User: A tryptophan at the very tip of the target's chain forms part of this site, in a PilZ domain-containing protein from Electrothrix. How do edits to an 80-residue minibinder fare against it?

Target: MVDDSRFRKQDRVKLRGYIADITDGIYEYDAIVEDVSFEGLCLTDMSNKFAVEKKIYTAVIVGGPDADSYKLQVQPRWVRRHGDFIEVGFTVIRSPTKWKRFIRELIPKKGTVGMEGEWEHCSNLSVW

Starting binder: SKEEQEKALKELEELLEEMEALKDHLTTKVEKEFFDWGMEVLEYILNNPEKLPSHFEYLEFLTRVARRELARVKARIAQQ

The two are predicted to dock like this:
Amino acid sequence: MVDDSRFRKQDRVKLRGYIADITDGIYEYDAIVEDVSFEGLCLTDMSNKFAVEKKIYTAVIVGGPDADSYKLQVQPRWVRRHGDFIEVGFTVIRSPTKWKRFIRELIPKKGTVGMEGEWEHCSNLSVW
Amino acid sequence: SKEEQEKALKELEELLEEMEALKDHLTTKVEKEFFDWGMEVLEYILNNPEKLPSHFEYLEFLTRVARRELARVKARIAQQ
Repeated sequence: MVDDSRFRKQDRVKLRGYIADITDGIYEYDAIVEDVSFEGLCLTDMSNKFAVEKKIYTAVIVGGPDADSYKLQVQPRWVRRHGDFIEVGFTVIRSPTKWKRFIRELIPKKGTVGMEGEWEHCSNLSVW
Repeated sequence: SKEEQEKALKELEELLEEMEALKDHLTTKVEKEFFDWGMEVLEYILNNPEKLPSHFEYLEFLTRVARRELARVKARIAQQ
């Protein structure tokens, strides 16, 4: 099918005030959420002891003014090193409906002003 | 429980106070942004204590990250 579905092509929305606990069932690692999309999750500030493997991890995302919580299944796609910590980009393999709704509300509507690459929502999410 | 929630808030406060004491050693962008953000969350909850129960899980996550950030900073200092 076309790989340019509108959900897969949407810009990532930068988040502030969200953190994640990621696990493979044996070890748990804390991280800070950098950005999100329907199909992607970028976590930063992860310990360089996180052994990035091509498998499915469970990520619990918590944050926002109401301290919402979301449980995702994710798979690493890339890793970037920043000294003592790493940044990992994930594909979201499985997500609950409330996560999809959350992401949909973060992304500007396509017919509004052609603002798909503008994420005014990021500044709003940093407010408590 | 209420006691657990108040303990978690106090622990976060203590960790962020310790990070503030080491402020000159917060050298990465991530460390600086986390410290600023953590202080904002702490102040929000202190000013809105009725939010503590609904934010308990979030505070636990913040506390774990604060411990890790502080440990990283302390390890860097110890290697000087």

Reply: All structures and outcomes here are computed predictions, with no experimental measurement behind them. The binder lays its second and third helices across the target's strands around Ile19, Ile32 and Val62. Nearby are that tryptophan, Trp128, and the charged Arg16, Asp30 and Asp45. Each design is compared with the incumbent, the best so far, which is initially the starting binder.

User: What does W37F do?

Reply: Predicted affinity falls sharply. The binder's Trp37, on helix 2, lies against the target's Gly17 and Ile19. Glycine has no side chain, so it leaves room for a broad ring, and phenylalanine may cover too little of that surface. No reliable binding arrangement emerges to confirm this.

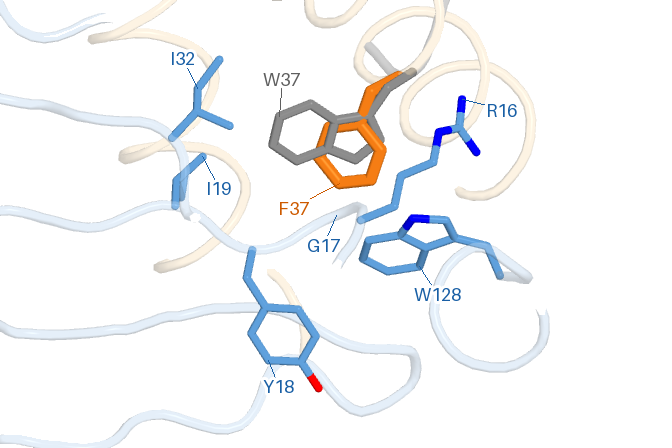
W37F overlaid on the earlier pose near Gly17 and Ile19, with the old side chain gray, the new one orange and target residues blue. Throughout, dashed lines are the polar contacts of just the one model drawn; the description keeps to bonds found in a majority of the models.

User: And R64H?

Reply: It brings a steep fall in predicted affinity. Arg64, on binder helix 3, forms salt bridges with the target's Asp21 and Asp30. Histidine is shorter and mostly uncharged, so it probably cannot replace them, though its placement is uncertain.

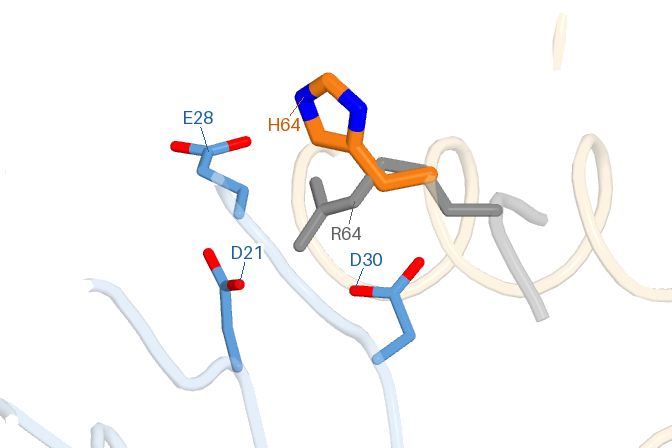
R64H beside the target's Asp21, Glu28 and Asp30.

User: How does H55V fare?

Reply: Predicted affinity drops far below the incumbent's. The binder's His55, early in helix 3, hydrogen-bonds to the backbone of the target's Pro65 and touches Asp66, Ala67 and Trp128. Valine has neither a ring nor a polar side-chain group, which may explain why the complex is no longer convincingly modelled.

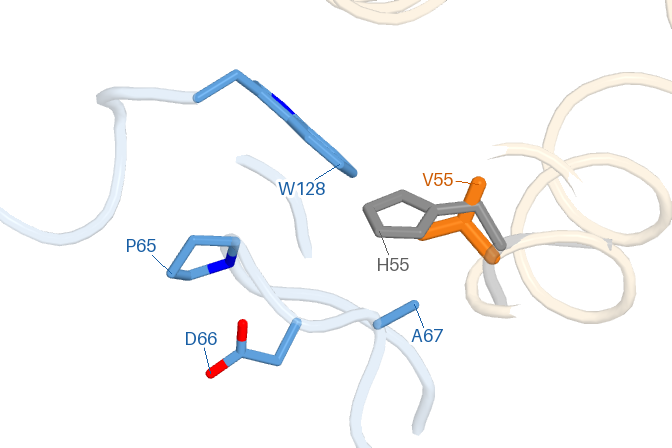
H55V overlaid on the earlier pose near the target's Pro65, Ala67 and Trp128.

User: What about L70I?

Reply: Predicted affinity rises, and this design becomes the incumbent. Neither side chain at this helix 3 position keeps contact with the target. Elsewhere, the binder's Asp36 gains a salt bridge to the target's Arg16, which Trp37 now touches too. However, binder Glu33 approaches the like-charged target Glu34, and His55 leaves Asp66. Any benefit appears indirect, and the contacts do not show how it arises.

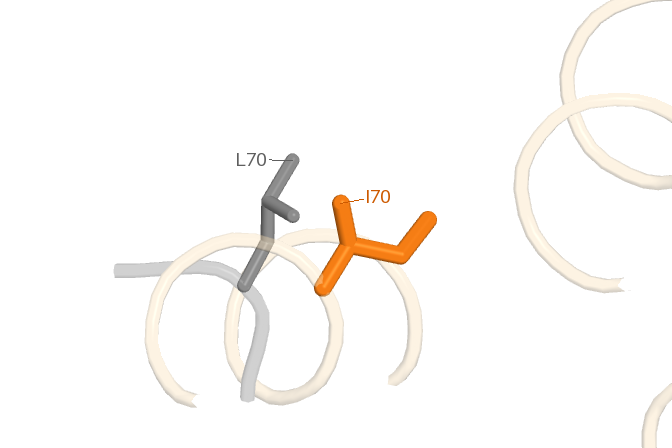
L70I, with no target residue close enough to draw.

User: With Ile70 in place, what comes of W37S/E57N?

Reply: The result is a large fall in predicted affinity, with no dependable pose. Serine removes the binder's ring from the target's Arg16, Gly17 and Ile19, while asparagine shortens a helix 3 side chain that rests against Val62. Losing the ring is a plausible cause, but the edits are not separated.

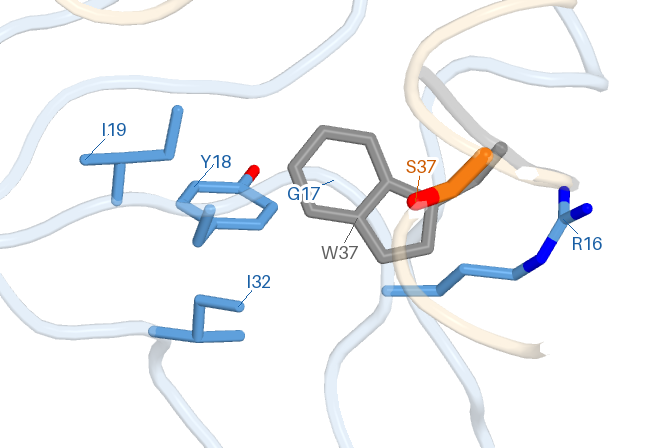
W37S overlaid on the earlier pose near the target's Arg16, Gly17 and Ile19.

User: What happens with Y44R?

Reply: Predicted affinity falls a long way. The binder's Tyr44, on helix 2, leans against the target's Trp128. Arginine can also lie against tryptophan, but here the binder finds no clear placement, suggesting that a flexible, charged chain is a poor substitute for the ring.

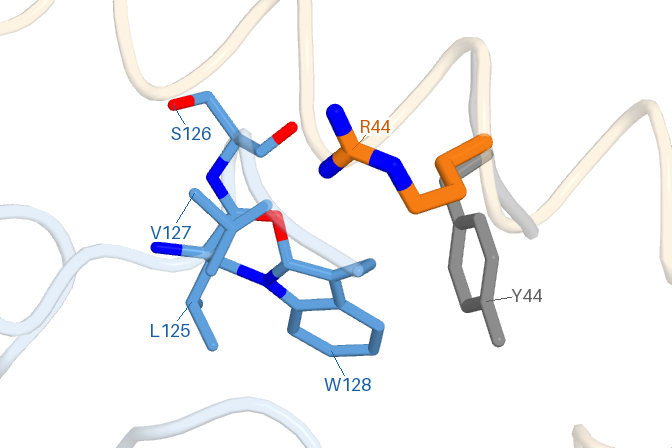
Y44R overlaid on the earlier pose near the target's Val127 and Trp128.

User: And E13D/H55Y?

Reply: Predicted affinity rises, so both edits join L70I in the incumbent. The binder's Tyr55 keeps histidine's hydrogen bond to the target's Pro65 backbone and its contacts with Ala67 and Trp128, and also reaches Asp66. Binder Glu57 gains a hydrogen bond to Ser69, while Tyr58 and Val65 lose some packing. Position 13, on helix 1, stays clear of the target, so the larger polar ring is the likelier contributor, although it is not tested alone.

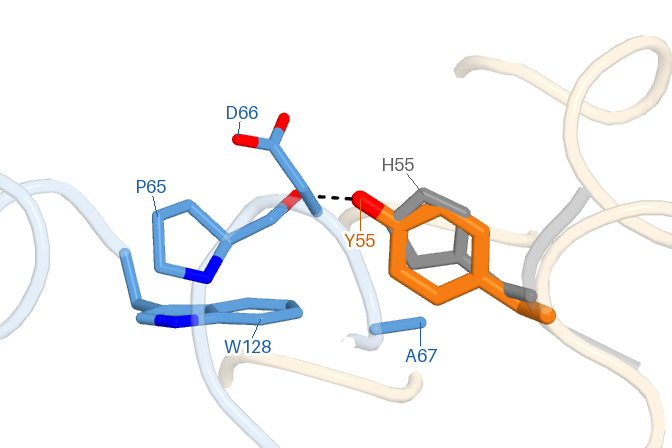
H55Y beside the target's Pro65, Asp66, Ala67 and Trp128.

User: How does W37F behave in this background?

Reply: Predicted affinity falls, though less severely than before. The binder's Phe37 still meets the target's Arg16 and Gly17, but trades Ile19 for Trp128, and binder Tyr58 loses touch with Ala67. The smaller ring seems unable to span from Arg16 to Ile19 as tryptophan does.

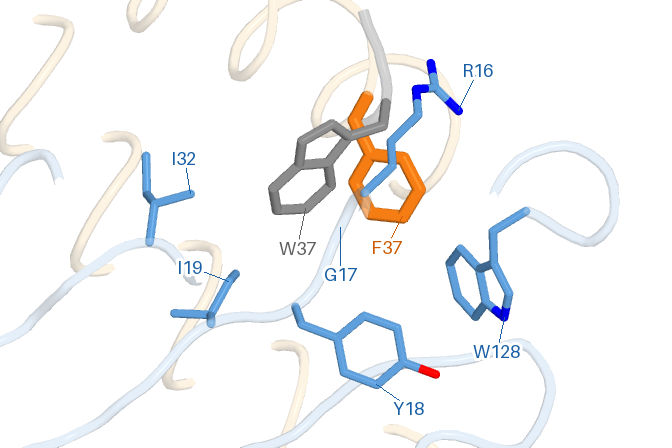
W37F among the target's Arg16, Gly17, Ile19 and Trp128.

User: What does R64L do?

Reply: Predicted affinity falls steeply. In the incumbent, the binder's Arg64 lies along the target's Asp30 and pairs with its charge, whereas leucine only grazes it. Small packing changes elsewhere go both ways. As with histidine, the missing reach and positive charge probably matter beside this acidic strand.

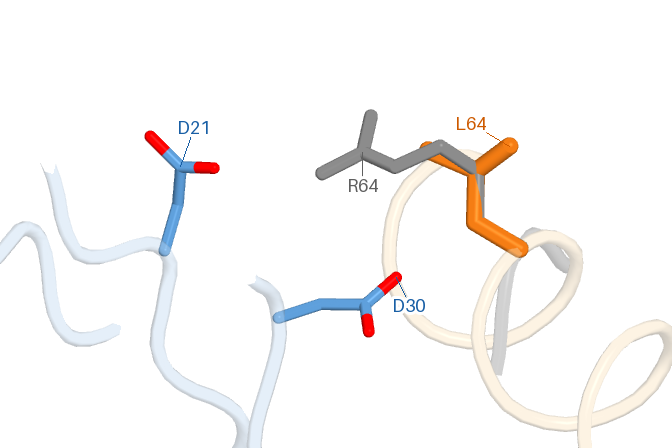
R64L beside the target's Asp21 and Asp30.

User: What about R68E/R72M?

Reply: Together they cause a large fall in predicted affinity and leave the pose unresolved. Both binder arginines, on helix 3, form salt bridges with the target's Asp45, and Arg68 also hydrogen-bonds to the backbones of Asp30 and Asp45. Methionine removes a positive charge and glutamate reverses the other, so repulsion plausibly replaces attraction.

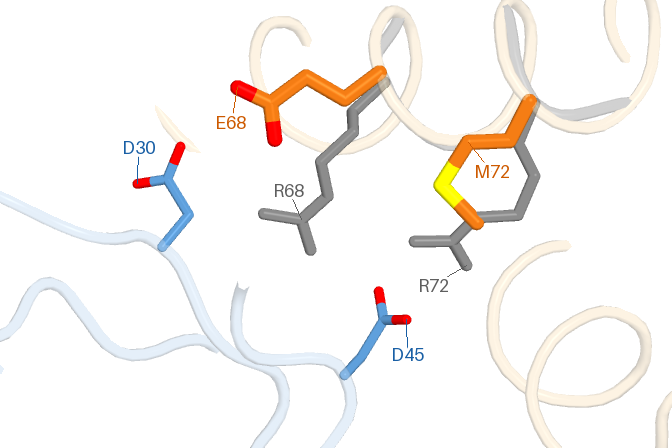
R68E/R72M overlaid on the earlier pose near the target's Asp30 and Asp45.

User: How does E40A/R64M fare?

Reply: Predicted affinity ends up far lower. The binder's Glu40, on helix 2, pairs with the target's Arg16, and Arg64 with Asp30. Neither alanine nor methionine can form a salt bridge, and no trustworthy arrangement results. Since other edits at 64 are damaging alone, this says little about Glu40 itself.

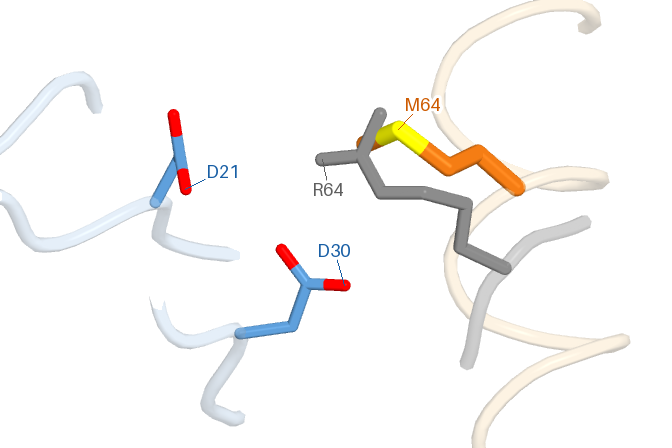
R64M near the target's Asp21 and Asp30.

User: And V41E/R64Q?

Reply: Here too predicted affinity falls heavily, without a settled pose. The binder's Val41, on helix 2, offers a nonpolar surface to the target's Trp128, and glutamate would put a charge there. Glutamine at 64 can hydrogen-bond but cannot balance Asp30's charge. Either edit could be responsible.

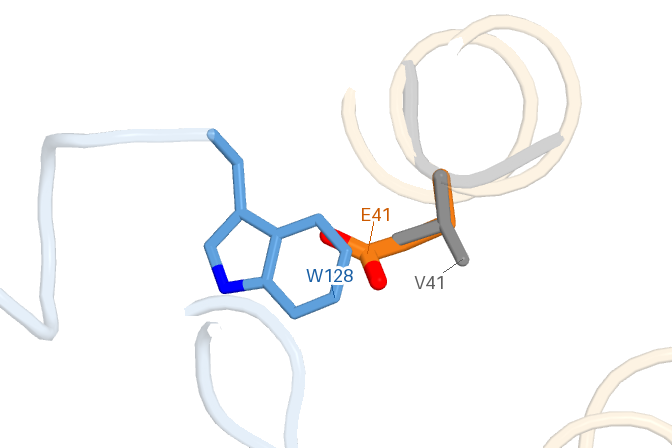
V41E overlaid on the earlier pose near the target's Trp128.

User: What comes of Y58N/F61E?

Reply: Predicted affinity falls, and the binder adopts a different pose. In the incumbent, these helix 3 rings cover the target's Ile19 and Val62, with Tyr58 also hydrogen-bonding to the Gly17 backbone. The binder's Asn58 instead bonds to the Ala67 backbone and Lys98, while Glu61 touches Val60 and pairs with Lys71. These polar contacts apparently do not make up for leaving the hydrophobic patch.

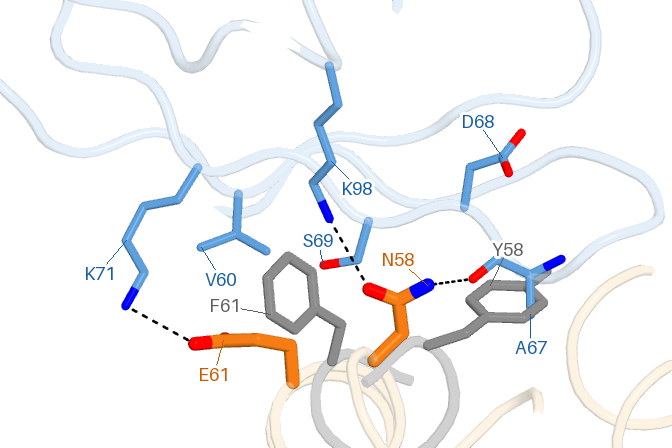
Y58N/F61E, with the old binder overlaid on the new pose, near the target's Val60, Ala67, Lys71 and Lys98.

User: What happens with W37M/Y55Q?

Reply: There is a sharp fall in predicted affinity. The binder gives up the ring over the target's Gly17 and Ile19 and the ring beside its Pro65 loop. Methionine stays hydrophobic and glutamine can hydrogen-bond, but neither offers a broad, rigid face. With no credible pose, their separate effects remain unknown.

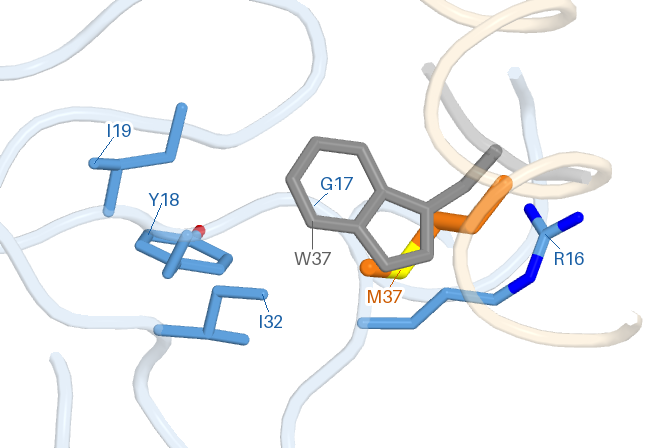
W37M overlaid on the earlier pose near the target's Arg16, Gly17 and Ile19.

User: And Y55M/E69D?

Reply: Predicted affinity falls far, and the binder's position becomes uncertain. Methionine at binder position 55 lacks tyrosine's hydroxyl for bonding to the target's Pro65 backbone. Aspartate at 69, on helix 3, retains a negative charge where glutamate sits close to the target's Asp45. The change at 55 is the more obvious suspect, but it is not isolated.

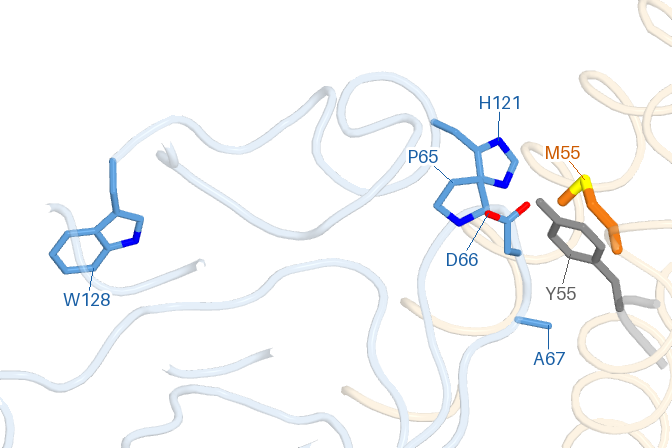
Y55M near the target's Pro65, Ala67 and Trp128.

User: What about W37F/V65A?

Reply: Predicted affinity falls drastically, with no secure pose. The binder's Val65, on helix 3, fits against the target's Asp30 and Ile32. W37F alone costs less in this same incumbent, so trimming valine to alanine appears to add damage, perhaps by leaving a gap over Ile32.

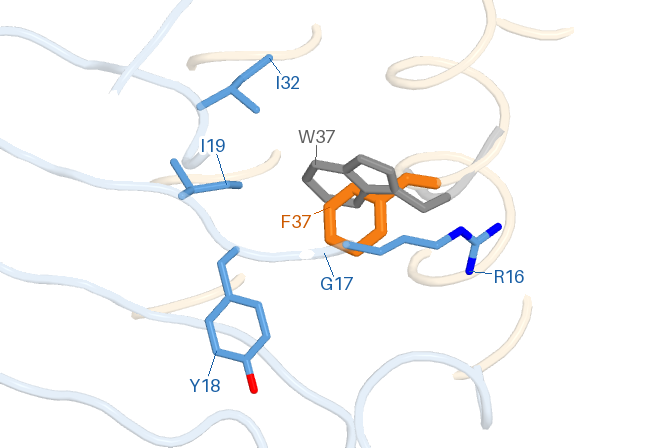
W37F overlaid on the earlier pose near the target's Gly17, Ile19 and Ile32.

User: How does E57L/E69Q fare?

Reply: Predicted affinity rises, and both edits enter the incumbent. The binder's Gln69 hydrogen-bonds to the target's Asp45, replacing a like-charge encounter. Binder Arg72 and Arg76 now reach the target's Asp84, the latter through a salt bridge, and Val30 touches Phe85. Leu57 only brushes Val62 and Ser69, giving up glutamate's hydrogen bond. Relief of repulsion at 69 is the more evident explanation, though the edits come together.

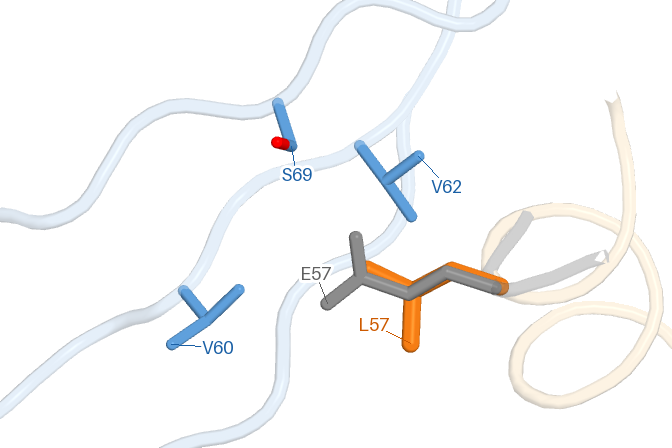
E57L beside the target's Val60, Val62 and Ser69.

User: What does F34I/W37T do?

Reply: Predicted affinity falls markedly, a large loss. The binder's Ile34, on helix 2, still meets the target's Ile32, as phenylalanine does, but Thr37 reaches only Gly17. Binder Asp36 and Glu40 both lose their salt bridges to Arg16. Tryptophan may help hold that arginine in place, although a contribution from F34I cannot be excluded.

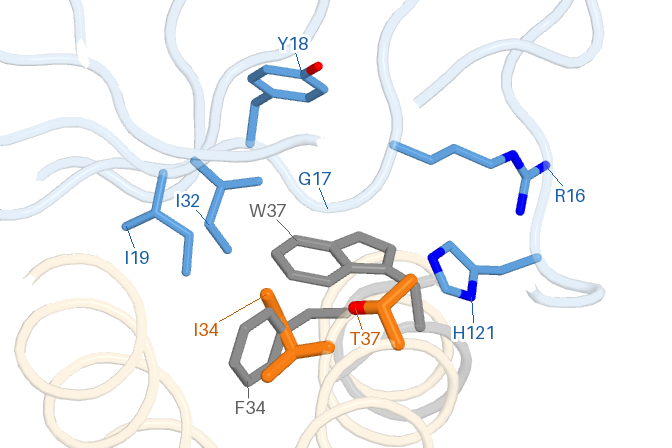
F34I/W37T near the target's Arg16, Gly17, Ile19 and Ile32.

User: Which design is best overall?

Reply: The one carrying E13D/H55Y/E57L/E69Q/L70I. Its predicted affinity is far above the starting binder's, and its interface is confidently modelled.

Final binder: SKEEQEKALKELDELLEEMEALKDHLTTKVEKEFFDWGMEVLEYILNNPEKLPSYFLYLEFLTRVARRQIARVKARIAQQ

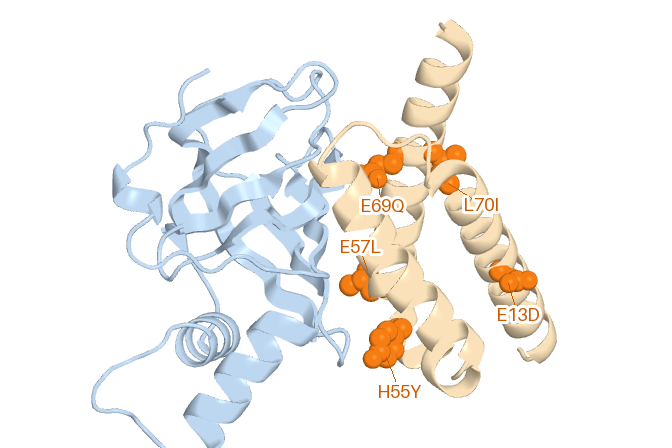
The final complex, with the target pale blue, the binder pale orange and side chains that differ from the start as orange spheres.

User: So what does this target want from a binder?

Reply: The predictions favor an aromatic center: binder Trp37 across the target's Arg16, Gly17 and Ile19, with Tyr58 and Phe61 over Ile19 and Val62. Around it they favor a hydrogen-bonding ring at binder position 55 for the Pro65 backbone, and nonpolar Phe34 and Val65 against Ile32. Tyr44 and Arg64 are worth keeping, since single edits at each lower predicted affinity, even though neither holds a steady contact in the final model.

At the edges, the predictions favor complementary charges, with the evidence coming mostly from contacts and paired edits. Binder Asp36 and Glu40 face the target's Arg16, while Arg68, Arg72 and Arg76 face Asp45 and Asp84, alongside a neutral hydrogen-bond donor at 69. They disfavor shrinking Trp37, replacing the central rings with small or charged side chains, removing positive charge near the target's Asp30, and placing negative charge beside its Asp45.